The target is a GIY-YIG nuclease family protein from Xanthomonadaceae.

Target sequence: MSMINMRRELRLITHSIHALFVYAACTEDGYVKVGISRTPFDRIYDIHCNSPSPVRAAQWVWVGSKQWAMRIEKMVCSEWTHRRTRGEWYWFDYANPTDKQEFHDTLSAVVEVVTKKRPEWNRLGPQKVQELILAGNKVAQQKKDQARGA

Starting nanobody, numbered sequentially along its chain: QVQLQESGGGLVQAGSSLRLACAATGSVLSLKYAGWYRQAPGKQRGMVAIIARGGYTEYADSVKGRFTISRDNAKNTVYLQMNSLKPEDTATYYCHAYVWGRIGSPPRATSYWGQGTQVTVSS

Every structure here is modelled, and every effect is computed from the modelled interface rather than measured.

## Round 1: Y56F

Y56F, in the binder's CDR2, is predicted to destabilize the complex greatly. Y56 lies against the target's K74 and M75, and its backbone hydrogen-bonds to S78. Phenylalanine lacks only the hydroxyl, yet the variant cannot be placed reliably, which these contacts do not explain. The starting design remains the current lead.

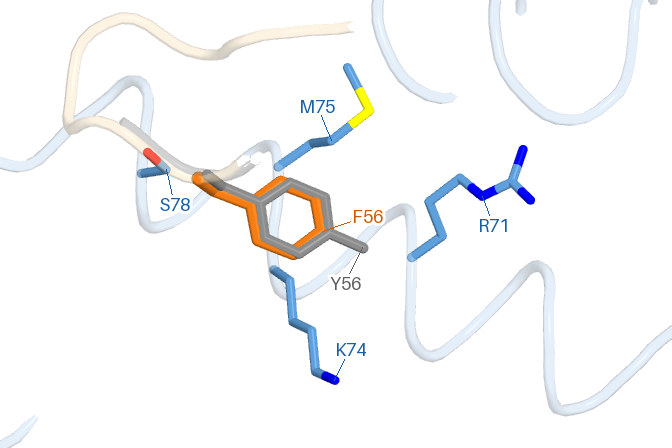
Y56F beside the target's R71, K74, M75 and S78, with the old side chain gray, the new one orange and target residues blue. Only one of the repeated predictions is pictured each time, with dashes for its possible hydrogen bonds; the text follows the consensus of the predictions, so the two can differ.

## Round 2: Y98N

Computed binding goes down sharply with Y98N in CDR3. The tyrosine covers the target's D105, T106 and A109 and hydrogen-bonds to the backbone of the first two. Asparagine is probably too short to span this stretch of helix, though the model gives no dependable pose to check. Y98 stays.

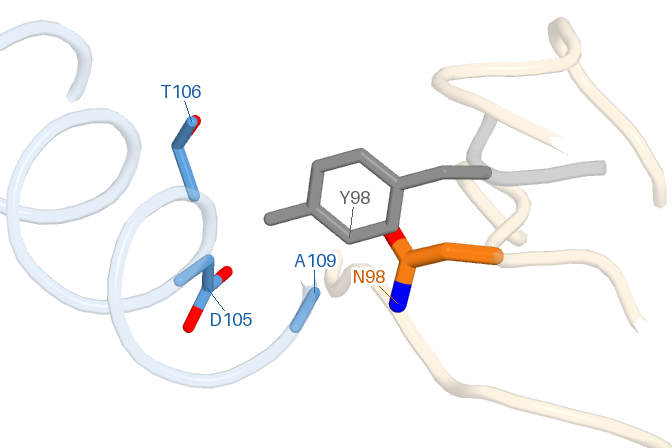
Y98N near the target's D105, T106 and A109.

## Round 3: W100N

The CDR3 swap W100N brings a large predicted loss and is dropped. W100 rests on the target's T98, while the variant's placement is uncertain. A small amide presumably cannot replace the broad surface of the indole ring.

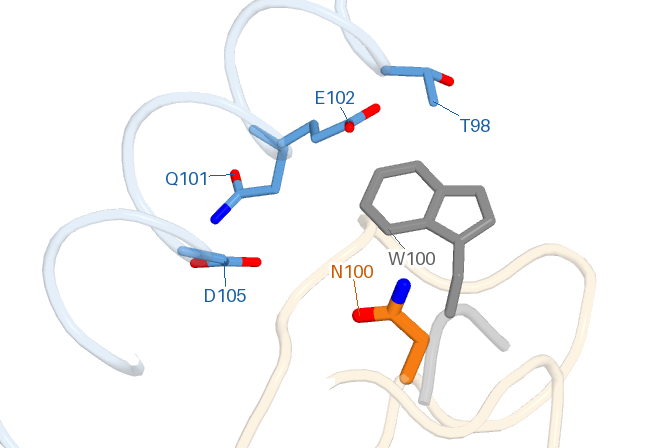
W100N with the target's T98, Q101, E102 and D105.

## Round 4: P107S

With P107S, also in CDR3, predicted binding is weaker. P107 only grazes the target's T98 and Q101, so lost contact says little about why the variant finds no reliable pose. Proline may help by stiffening the loop, and it is kept.

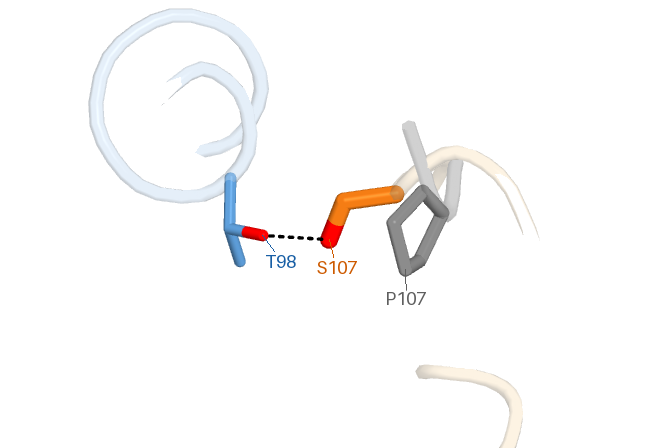
P107S next to the target's T98.

## Round 5: Y98W and P106A

Together, Y98W and P106A are predicted to destabilize the complex. Tryptophan removes the hydroxyl available to the target's D105 and T106 backbone, and alanine removes the ring that sits on the target's P97. With no trustworthy pose and two CDR3 changes at once, neither can be singled out. Both are discarded.

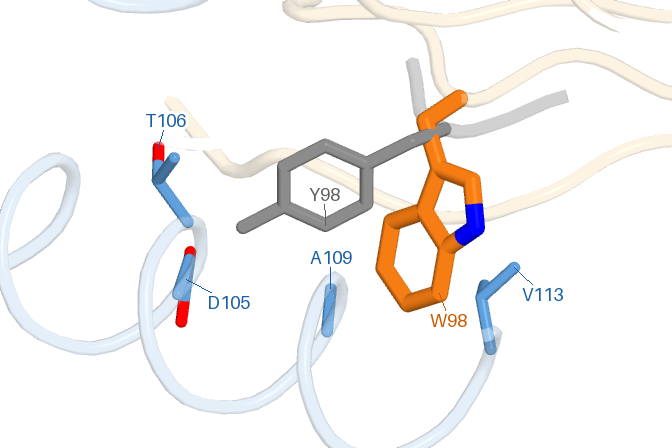
Y98W beside the target's D105, T106, A109 and V113.

## Round 6: A109L

Computed binding goes up with A109L in the binder's CDR3. Leucine retains alanine's packing and backbone hydrogen bond with the target's D105 and also reaches T106, suggesting that the longer nonpolar chain fills spare room.

The surrounding interface adjusts too. The binder's K32, Y98 and P107 gain contact with the target's E79, V113 and T98, respectively. The binder's Y33 gives up its hydrogen bonds to the target's E79 and A109, along with its packing on the latter. This variant becomes the current lead.

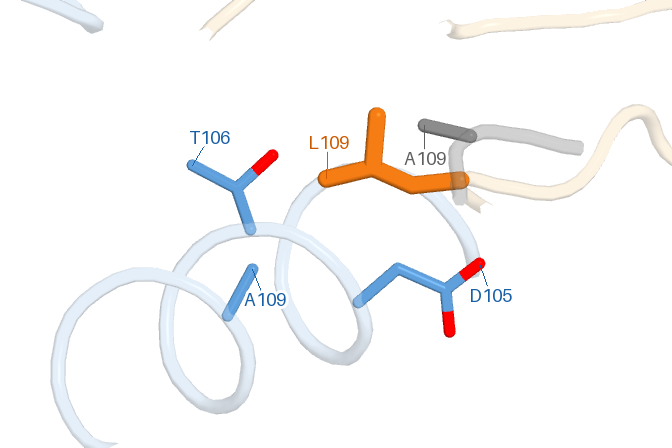
The binder's A109L against the target's D105, T106 and A109.

## Round 7: G54Q and E58D

Pairing G54Q with E58D in CDR2 gives a large predicted loss, with no credible pose. The backbone of G54 hydrogen-bonds to the target's S78, a close approach that a side chain might obstruct. E58 forms a salt bridge with the target's R71, which the shorter aspartate might struggle to reach. Either could be responsible, and neither is kept.

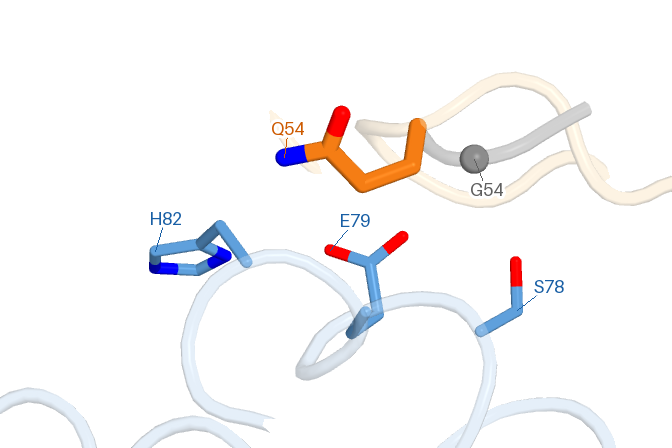
G54Q near the target's S78, E79 and H82.

## Round 8: R53Q

Predicted binding is much weaker after R53Q in CDR2. R53 lies along the target's E79 and hydrogen-bonds to it through the backbone. Glutamine could in principle keep that bond, but the variant has no convincing placement. Arginine's length or its positive charge near an acidic surface may be what matters, so R53 stays.

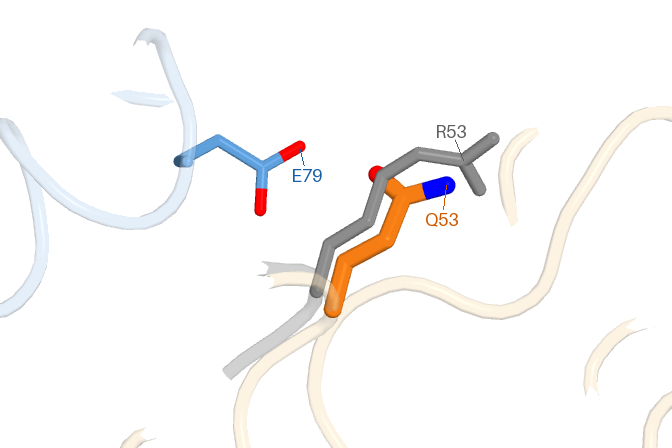
R53Q beside the target's E79.

## Round 9: Y33P

Y33P, in CDR1, is predicted to stabilize the complex greatly. Tyrosine touches the target's M75, E79 and V110, whereas proline touches only E79. However, the binder's I50 now reaches the target's V113, and its A52 meets M75 and S78, although the binder's P107 leaves T98.

Removing the bulky ring plausibly lets CDR2 settle closer, and proline may also steady CDR1. A residue with several contacts can still be in its neighbors' way. The swap joins A109L in the current lead.

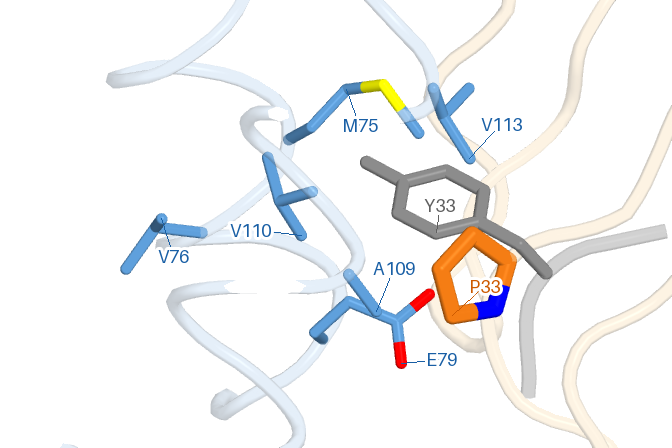
Y33P among the target's M75, V76, E79, A109, V110 and V113.

## Round 10: I51V and Y56W

Computed binding is essentially unchanged by I51V and Y56W in CDR2. I51 just brushes the target's M75, and valine makes no lasting contact. W56 keeps tyrosine's contacts and adds the target's R71. Elsewhere, the binder's P33 gains M75 and its P107 regains T98, but I50 loses M75 and A52 loses both M75 and S78. These changes may cancel out, and the current lead stands.

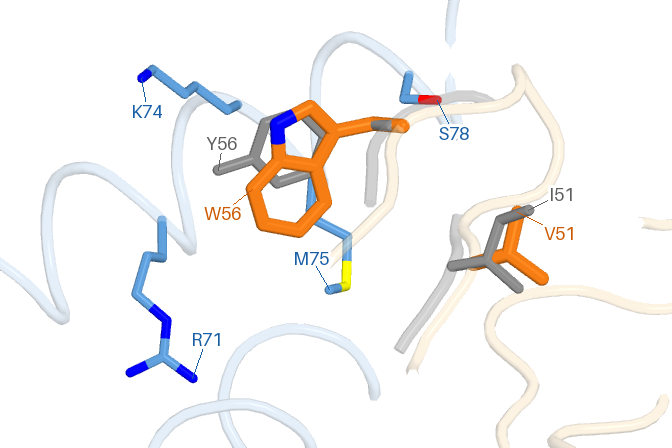
Y56W and I51V with the target's R71, K74, M75 and S78.

## Round 11: P106Y

P106Y in CDR3 yields neither a predicted gain nor a loss. Proline leans on the target's P97 and Q101, while tyrosine finds no steady partner, and the binder's P33 picks up the target's M75. This proline's contacts appear dispensable here, but the swap offers no advantage and is left out.

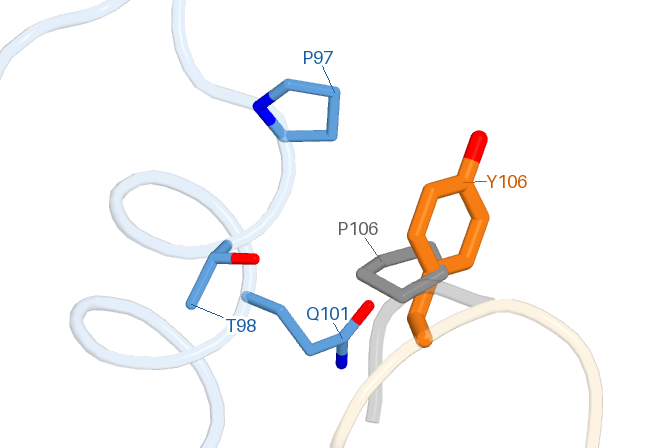
P106Y near the target's P97, T98 and Q101.

## Round 12: L29F and K32Y

The CDR1 pair L29F and K32Y brings a predicted gain. Position 29 has no persistent target contact before or after. K32 touches the target's E79 and forms a salt bridge with E102, whereas Y32 packs against both glutamates and hydrogen-bonds to E102. The binder's R53 also gains contact with the target's H82, while A52 loses M75.

A ring with a polar tip may suit this spot better than a flexible charge, though an indirect effect of F29 cannot be excluded. Both swaps enter the current lead.

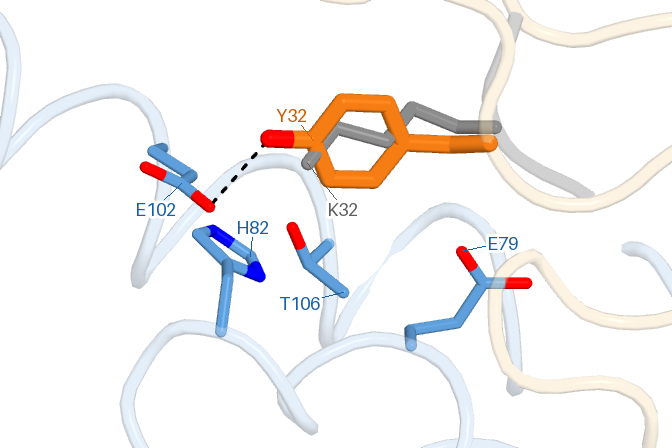
K32Y beside the target's E79, H82, E102 and T106.

## Round 13: Y56D and Y98F

Computed binding goes down when Y56D in CDR2 is combined with Y98F in CDR3. D56 forms salt bridges with the target's R71 and K74 but loses M75. Y98, which by now hydrogen-bonds to the target's E112, loses that bond as phenylalanine while still covering the target's A109 and V113.

The new salt bridges and added contacts from the binder's Y32, P33 and T57 apparently do not compensate. The cost could come from either swap, and both are dropped.

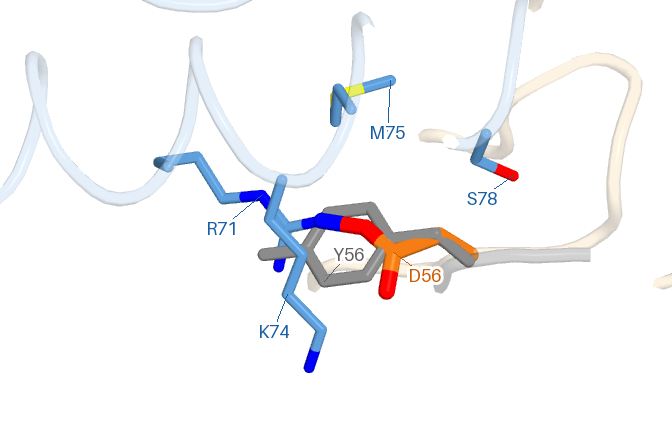
Y56D with the target's R71, K74, M75 and S78.

## Round 14: Y56F

On the current lead, Y56F leaves predicted binding about the same and is not adopted. F56 preserves the contacts with the target's K74, M75 and S78 and adds R71. The binder's A52 regains M75, while R53 loses H82.

The same swap caused a large predicted loss in round 1, so the hydroxyl is not a fixed requirement. Perhaps the improved interface tolerates a change that the starting one could not.

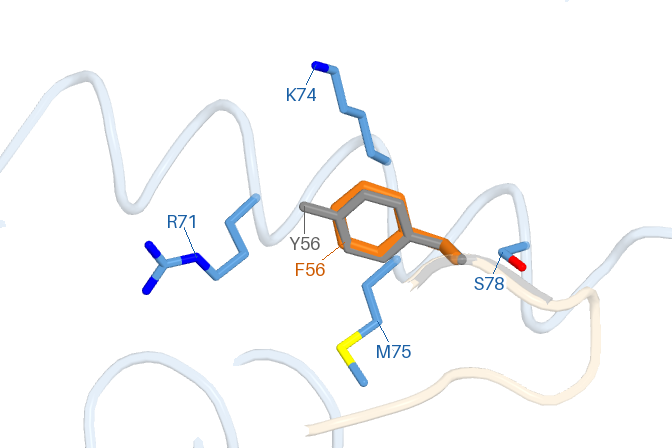
Y56F against the target's R71, K74, M75 and S78.

## Round 15: Y98D

Y98D in CDR3 is predicted to destabilize the complex severely. Tyrosine's packing on the target's A109 and V113 and its hydrogen bond to E112 vanish, and aspartate makes no stable contact. A short acid is probably ill suited to a nonpolar patch flanked by acidic residues.

The binder shifts, pulling Y32 off the target's E79 and E102. R53 forms salt bridges with both, but computed binding is not rescued. Y98 stays.

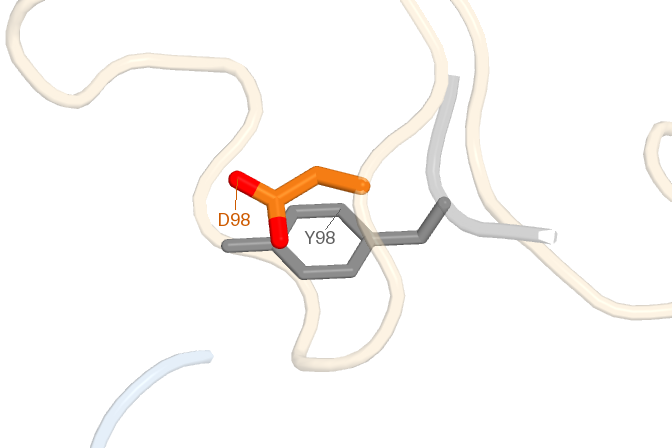
Y98D, with the old binder laid onto the new pose and no target residue close enough to draw.

## What this target favors

The best design is the one from round 12, carrying L29F, K32Y, Y33P and A109L. Its interface is modelled with confidence, and its predicted binding is much stronger than the starting design's.

Final sequence: QVQLQESGGGLVQAGSSLRLACAATGSVFSLYPAGWYRQAPGKQRGMVAIIARGGYTEYADSVKGRFTISRDNAKNTVYLQMNSLKPEDTATYYCHAYVWGRIGSPPRLTSYWGQGTQVTVSS

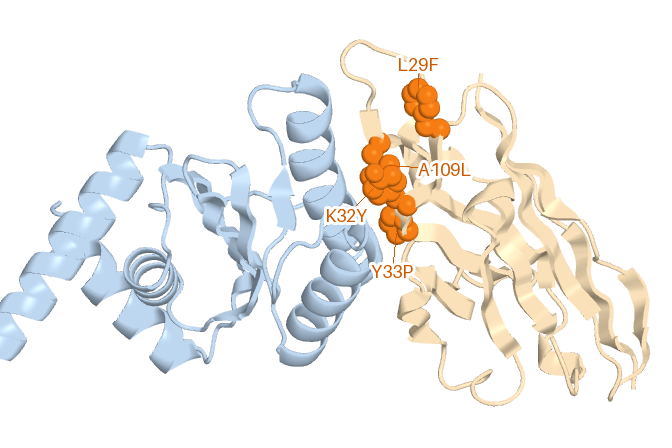
The final complex, with the target pale blue, the binder pale orange and side chains that differ from the start as orange spheres.

Along the target helix from R71 to E79, the predictions favor a close-fitting CDR2. It uses R53 against E79 and H82, G54 and G55 for backbone bonds to S78, an aromatic residue at 56 over K74 and M75, and E58 opposite R71. In CDR1, they favor compact proline at 33 and tyrosine at 32 between the target's E79 and E102, the latter tested only alongside F29.

Along the target helix from P97 to V113, they favor large side chains in CDR3: W100 over T98, Q101 and E102, Y98 over A109 and V113 with a hydrogen bond to E112, and L109 against D105. The binder's P107 also seems worth keeping, while its position 106 is more permissive.

The predictions disfavor short polar replacements for the binder's Y98 or W100, glutamine at 53 and tyrosine's bulk at 33. They also warn against giving up packing for salt bridges, since the variants that did so in rounds 13 and 15 both show weaker computed binding.